Designing an antibody Fv against a polar loop of mialostatin

This site on mialostatin, from the tick Ixodes ricinus, is mostly loop, with a stretch of helix alongside. It offers several glutamates, small polar side chains and exposed backbone, with hydrophobic residues scattered between them. Covering such a surface strips water from polar groups, so a binder has to supply replacement partners while finding something to pack against. All structures and binding outcomes here were computed, and none was measured in an assay.

Target: GSASRSKRALVGGWKTQDPTNPKFENLAHYAVSTQVEGREYYDTVLELLEVQTQIVAGVNYKLKFTTTQSTCKIETGVEYSKELCQPKTNKVEAVCTSIIYTVPWQNIKRVLSYHCDAPNDV

Starting Fv: VH: QVQLVQSGAEVKKPGASVKVSCKASGYIFTPFAAHWVRQAPGQGLEWMGRIRPLNGKTKYAPRLQDRVTMTRDTSTSTVYMELSSLRSEDTAVYYCARKLDPSTEYWGQGTTVTVSS VL: DVVMTQSPLSLPVTLGQPASISCKSSQSLLFVNGISLLNWFQQRPGQSPRRLIYWATKRASGVPDRFSGSGSGTDFTLKISRVEAEDVGVYYCMQELYLPLTFGQGTRLEIK

Structure prediction before any mutation:
Amino acid sequence: GSASRSKRALVGGWKTQDPTNPKFENLAHYAVSTQVEGREYYDTVLELLEVQTQIVAGVNYKLKFTTTQSTCKIETGVEYSKELCQPKTNKVEAVCTSIIYTVPWQNIKRVLSYHCDAPNDV
Amino acid sequence: QVQLVQSGAEVKKPGASVKVSCKASGYIFTPFAAHWVRQAPGQGLEWMGRIRPLNGKTKYAPRLQDRVTMTRDTSTSTVYMELSSLRSEDTAVYYCARKLDPSTEYWGQGTTVTVSS
Amino acid sequence: DVVMTQSPLSLPVTLGQPASISCKSSQSLLFVNGISLLNWFQQRPGQSPRRLIYWATKRASGVPDRFSGSGSGTDFTLKISRVEAEDVGVYYCMQELYLPLTFGQGTRLEIK
């Protein structure tokens, strides 16, 4: 964008970010917390590998991370958090990519896509 | 800021049903379950059940399992609780609650349901 | 169901003095990671409940630091270091490990 913006917001390309920034790891944990279909236990994040951002009417985050099964059973009183839902093992069980749309001033955070591959498919 | 706004007070006769709504003002879509808790006059809090808004899956308190139904409408960020076969002991204030994260939770203003014979 | 037992059920307190509320669960609330899934709620007169403490010891967002939680497993305590007029209300513990979720009976805090 520029100081004299036109009629619509500019949509930028994807920009690579430092995956070691804790705010991005928290977004990856948010992504795994939404994935309950077909699972007995929540997955949890072992390592955030890549982060890209894209300016829209908000911010899209594209995250690539490794996962493993967590200690948290989905159909109990327990709900997902990174503090409670620790890895059962340190074995990587999947490599996942997720896009999350955010509008922080409206408290919007929505997973737009989530897909996972076996570790040897990366 | 997010607010949860519940539907208005209801007066019902025994045997009827009531459906209470709980809408997030401002768009919020969280994987955390929405919970329903009720409070009879002068009494403590009773958990009724929960619904996951993203997939609609529910868990109900066993005492109420045969009479309660929870549903949601993801397009309007609204969850619903319906209680059937009402009895006088169902007279209560009904609350919805939703978490954004472990430290941040919103409660609706409560909906008074009065069941009078 | 997990039974949550609070004491005292009525707690008159002088403004500015400390208050302490006990909660005991019929089963351990200790999760595999060492965190106890015990919560404290406050309900001011005419208002909805408000979570004060989660995971036995963590203050929820916006809760003043005069509120603290302690305990593990089956025995838990909520403390208010210096009671203010706005603290009048009923306090509930609630366990969040087992379904159905269950609350204690409540402790009514009043200014004497």

H: and L: mark the binder's heavy and light chains, and unprefixed residues belong to the target. Numbering is sequential along each chain and follows no antibody scheme.

In the starting model, H:P31 and H:L54 lay against the helix, H:R50 and H:R52 formed salt bridges with E75, and H:H35 hydrogen-bonded to E79. The light chain's CDR-L1 and L:W55 gathered around L84. Each variant was made from the current lead, initially this starting Fv.

The first variant, H:N55D + H:L100P, gave a slight predicted loss of affinity. In CDR-H3, proline gave up the leucine's packing against N107, while the new aspartate in CDR-H2 only grazed V36. The binder shifted, taking H:P31 off the helix and bringing H:Y27 against P104 and W105. Proline may have altered the loop's shape, but its effect could not be separated from the aspartate's.

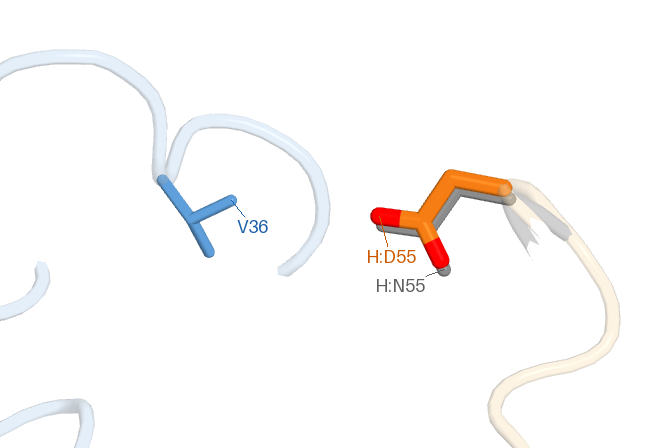
H:N55D near V36, with the old binder laid onto the new pose, the old side chain in gray, the new one in orange and target residues in blue. The close-ups each come from a single predicted structure, whose polar contacts are dashed; only those that persist from model to model count as bonds in the text.

With H:P31I + L:N33R, modelled association was disfavored relative to the current lead. Isoleucine kept the proline's contacts with Y30, S33 and T34. In CDR-L1, however, the asparagine had hydrogen-bonded to the E83 backbone and rested on L84, and arginine traded both for contact with Q86. That suggested a short amide suited this spot better than a long, charged chain.

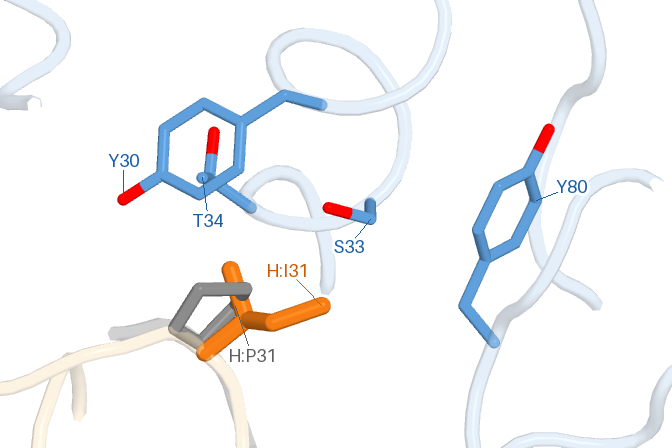
H:P31I with target residues Y30, S33, T34 and Y80.

The edits H:R50H + H:L100Q left predicted engagement comparable to the current lead, which stayed in place. Histidine lost the arginine's salt bridge to E75 and its bond to the T76 backbone, and glutamine hardly reached N107. Meanwhile H:K57 paired with E75, and the CDR-H1 backbone bonded to N107. These replacements may have offset the losses.

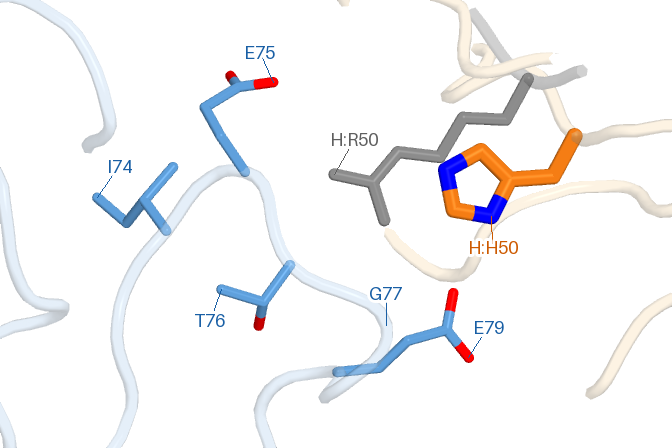
H:R50H beside the target loop at I74, E75, T76, G77 and E79.

As for H:F32N + L:E96D, the variant was predicted to bind better, and it became the current lead. In CDR-H1, asparagine sat against E79 as the phenylalanine had, plausibly giving the carboxylate a more compatible, polar neighbor. In CDR-L3, where the glutamate had only skimmed the target, L:D96 made a backbone-to-backbone hydrogen bond with V78, and L:L97 made another with G77. Either edit could have supplied the gain.

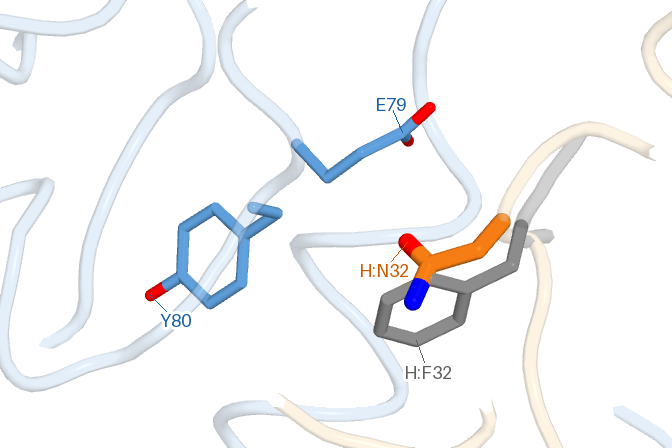
H:F32N next to E79 and Y80.

Adding H:T30N + H:A33Y stabilized the modelled complex, and both edits were carried forward. H:N30 stayed at the fringe of Y30, like the threonine before it. The clearer change was H:Y33, which packed against E79 where alanine had scarcely reached. A tyrosine ring can cover a glutamate's methylene groups while leaving its charged tip available, a reasonable explanation, although this edit was not tried alone.

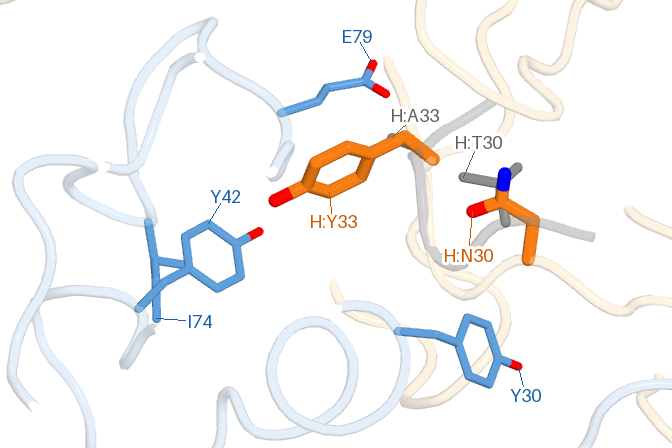
H:A33Y and H:T30N with Y30, Y42, I74 and E79.

The combination H:P31H + H:N32K + L:L37V decreased predicted affinity. Histidine kept the helix contacts and added a hydrogen bond to S33, while lysine, despite its complementary charge, remained as marginal to E79 as the asparagine had been. The shorter L:V37 lost the leucine's contact with L84, and H:L54 left T34. The lost packing may have outweighed the new bond.

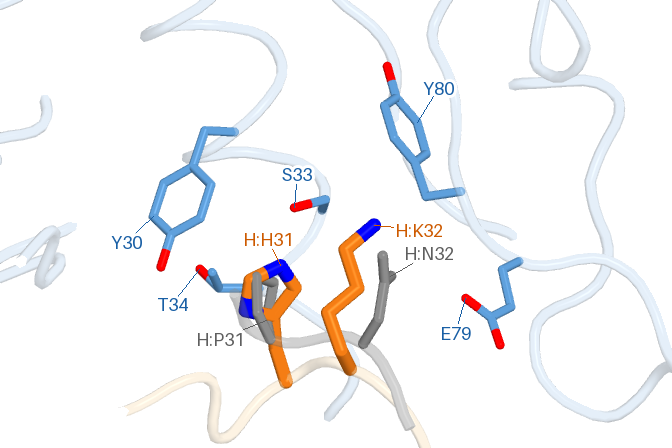
H:P31H and H:N32K with Y30, S33, T34, E79 and Y80.

For H:F29P + H:N55D, the prediction was essentially no change in affinity, so the current lead was retained. The backbone bond from H:F29 to Y30 disappeared, as did the bond from H:N55 to E37, an unsurprising loss when an amide facing an acid becomes an acid itself. New contacts from H:Y27 to K109 and from H:K57 to E75 possibly compensated.

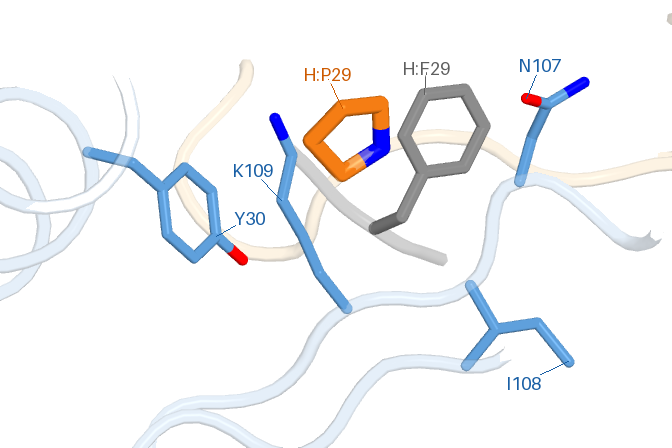
H:F29P with Y30, N107, I108 and K109.

For the binder carrying L:N33M + L:D96T, computed association was less favorable than for the current lead. L:N33 had been bonding to the backbone of both E83 and L84. Methionine, whose side chain cannot donate a hydrogen bond, settled against Q86, much as arginine had. Threonine regained the V78 backbone bond that L:D96 no longer made in the current lead, which left the missing amide as the likelier cause.

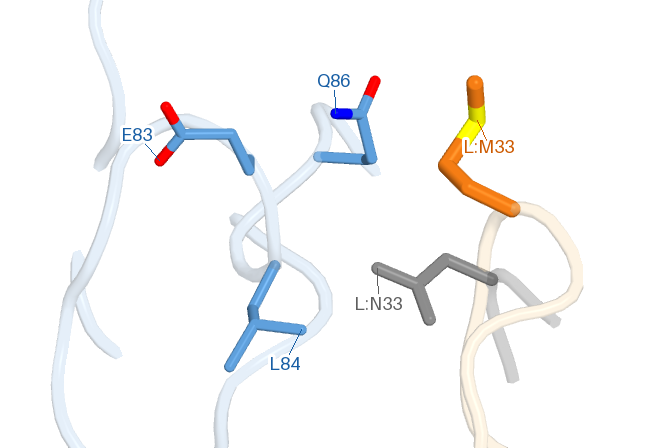
L:N33M alongside E83, L84 and Q86.

The reversions H:N30T + H:N32F reduced predicted engagement. Threonine, like asparagine, only brushed Y30. Phenylalanine made more contact with E79 than H:N32 had, but the hydrogen bonds from H:H35 to E79 and from L:N33 to the L84 backbone were lost. My reading is that extra nonpolar contact beside an acid was a poor exchange for polar partners.

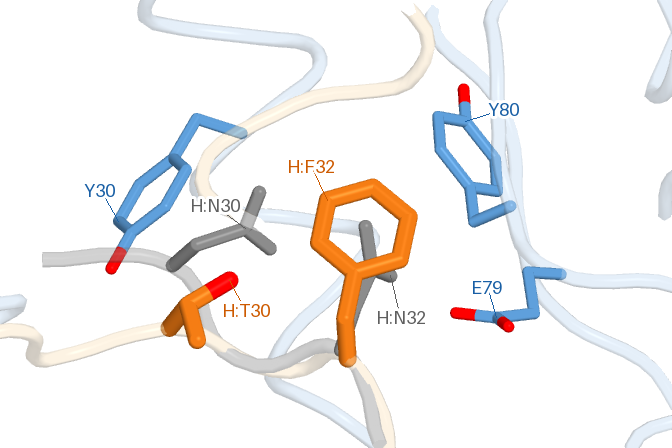
H:N32F and H:N30T with Y30, E79 and Y80.

Then came H:L54S + L:W55K, which was predicted to bind far worse. The leucine had rested on T34 in the helix, and the CDR-L2 tryptophan had covered E83 and L84. The variant could not be placed reliably on the target, so its new contacts were unknown. Removing large hydrophobic side chains from two parts of the interface at once probably cost too much packing.

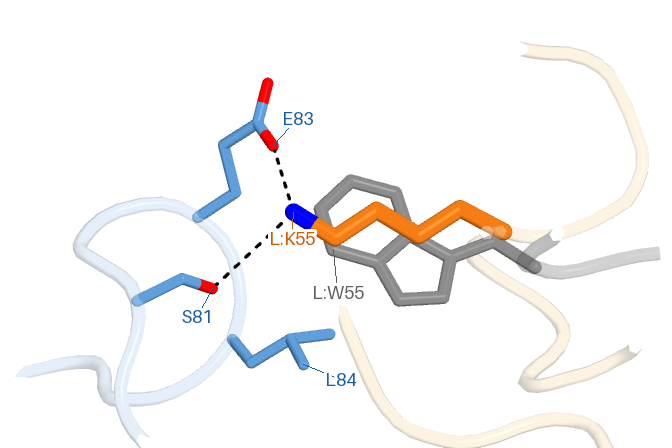
L:W55K with target residues S81, E83 and L84.

Making H:N30T + H:Y33S destabilized the predicted complex. The threonine again changed little near Y30, but serine was too small to keep the tyrosine's packing on E79. H:R50 and H:R52 gained bonds to the I74 backbone, apparently without making up the difference. This supported a role for the ring, with the caveat that H:N30 had also been removed.

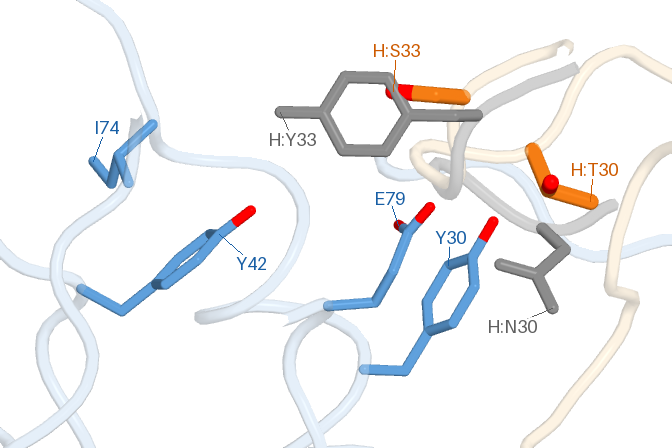
H:Y33S and H:N30T with Y30, Y42, I74 and E79.

Together, H:P31Y + H:K99N + H:P102H sharply decreased expected affinity. Beforehand, H:P31 had fitted against the helix, while in CDR-H3, H:K99 lay at the edge of E79 and H:P102 rested on S81. No trustworthy arrangement emerged afterward, so contacts could not explain the result. Excess bulk at the helix, a lost positive charge and a reshaped CDR-H3 were all candidates.

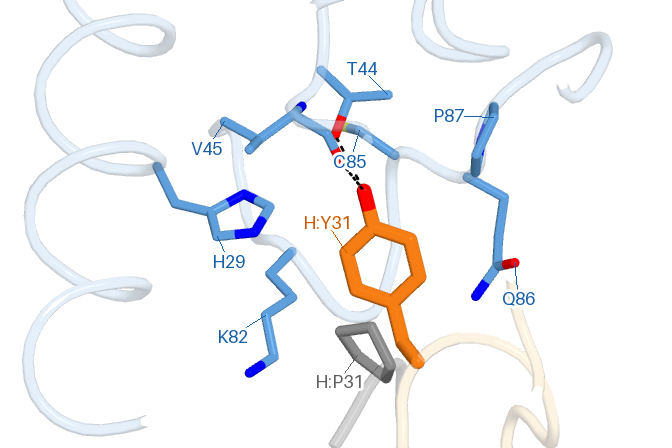
H:P31Y, with the old binder laid onto the new pose, shown with H29, T44, V45, K82, C85, Q86 and P87.

For L:D96L + L:Y98Q, the predicted outcome was a loss of affinity. Leucine, like aspartate, only skimmed G77 and V78, and neither L:Y98 nor L:Q98 held a consistent target contact, so the direct contacts offered no explanation. Elsewhere, H:H35 lost its bond to E79 and L:N33 its bond to the E83 backbone, suggesting an indirect effect of changing CDR-L3.

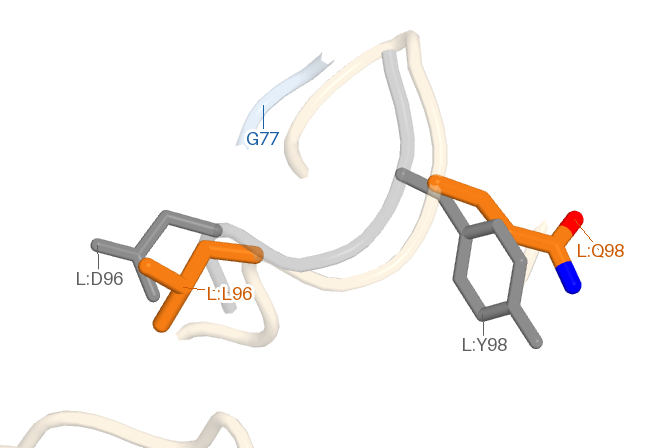
L:D96L and L:Y98Q shown with G77.

With H:Y27E + H:F29R + H:N30W, all in CDR-H1, modelled association was disfavored. Glutamate kept the tyrosine's contact with I108 and added a salt bridge to R110. H:R29 preserved the backbone bond to Y30 but brought its own positive charge close to R110, and tryptophan lost even the asparagine's faint contact with Y30. Repulsion may have undercut the new salt bridge.

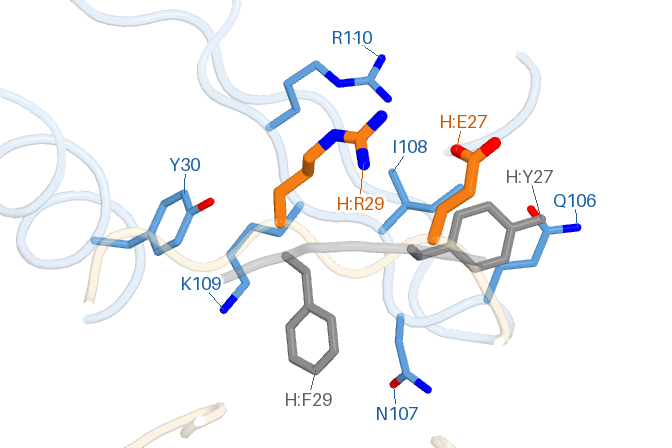
H:Y27E and H:F29R with Y30 and the target stretch from Q106 to R110.

The edits H:P31V + H:E105M + L:F31H improved predicted engagement, and this variant became the current lead. L:F31 had packed against C72, V78 and L84. Histidine kept L84, lay against T71 and hydrogen-bonded to the T71 backbone, as a polar ring can and phenylalanine's cannot. Valine retained only Y30 of the helix contacts, and neither H:E105 nor H:M105 steadily touched the target. H:K57 now paired with E75 and H:K99 reached E79. The histidine bond was the most visible explanation, though shedding a negative charge may also have helped against this acidic site.

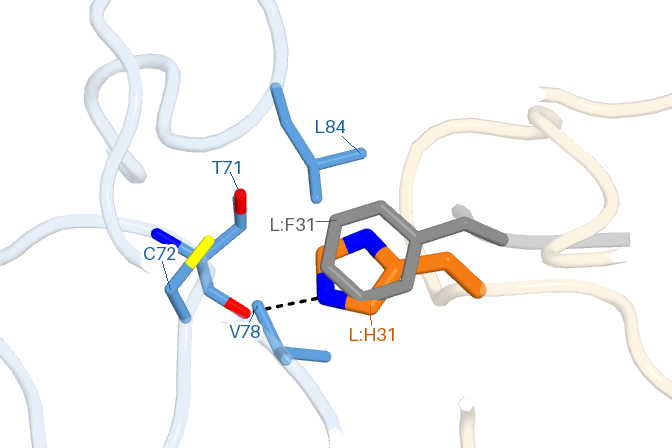
L:F31H among T71, C72, V78 and L84.

As for H:Y33K + H:H35Q + L:L99T, the prediction was probably weaker binding, and the edits were not kept. Lysine maintained the packing on E79 and added bonds to the T76 and V78 backbone. However, glutamine lost the histidine's hydrogen bond to E79, and threonine gave up the leucine's packing over T76 and G77. Those losses may have outweighed the lysine's new bonds.

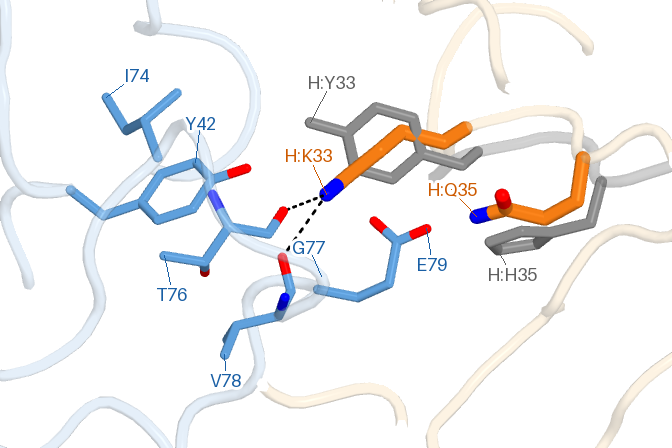
H:Y33K and H:H35Q with Y42, I74, T76, G77, V78 and E79.

The best design overall carried H:T30N + H:P31V + H:F32N + H:A33Y + H:E105M + L:F31H + L:E96D. It was predicted to bind far better than the starting Fv, with a confidently modelled interface.

Final Fv: VH: QVQLVQSGAEVKKPGASVKVSCKASGYIFNVNYAHWVRQAPGQGLEWMGRIRPLNGKTKYAPRLQDRVTMTRDTSTSTVYMELSSLRSEDTAVYYCARKLDPSTMYWGQGTTVTVSS VL: DVVMTQSPLSLPVTLGQPASISCKSSQSLLHVNGISLLNWFQQRPGQSPRRLIYWATKRASGVPDRFSGSGSGTDFTLKISRVEAEDVGVYYCMQDLYLPLTFGQGTRLEIK

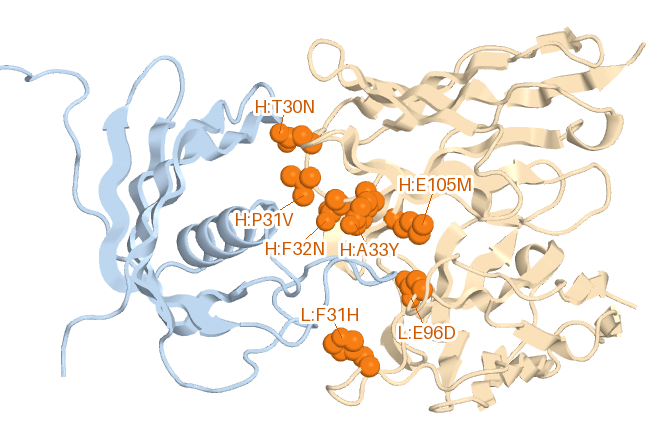
The whole final complex, with the target in pale blue, the binder in pale orange and side chains that differ from the start as orange spheres.

The predictions favored a binder that followed the target loop from T71 to L84 with a mix of packing and hydrogen bonds to its backbone. Because edits always came in groups, the preferences at single positions remain inferences. Around E79, the favored set was an aromatic ring at H:Y33, a hydrogen-bonding partner at H:H35, a small amide at H:N32 and a nearby positive charge at H:K99. Basic CDR-H2 residues served E75, T76 and Y42, with some freedom in which one paired with E75. At the helix, the favored side chains were aliphatic, H:V31 and H:L54.

On the light chain, the predictions favored a polar ring at L:H31 and a short amide at L:N33 to meet exposed backbone. They also favored hydrophobic cover from L:I35, L:L37 and L:W55 around E83 and L84, and from L:L99 over T76 and G77, with the short acid L:D96 nearby. They argued against long replacements for L:N33, shrinking the packing residues around L84 and E79, placing a positive charge beside R110, and above all changing H:L54 with L:W55, or H:P31 with H:K99 and H:P102, to residues of such different size and polarity.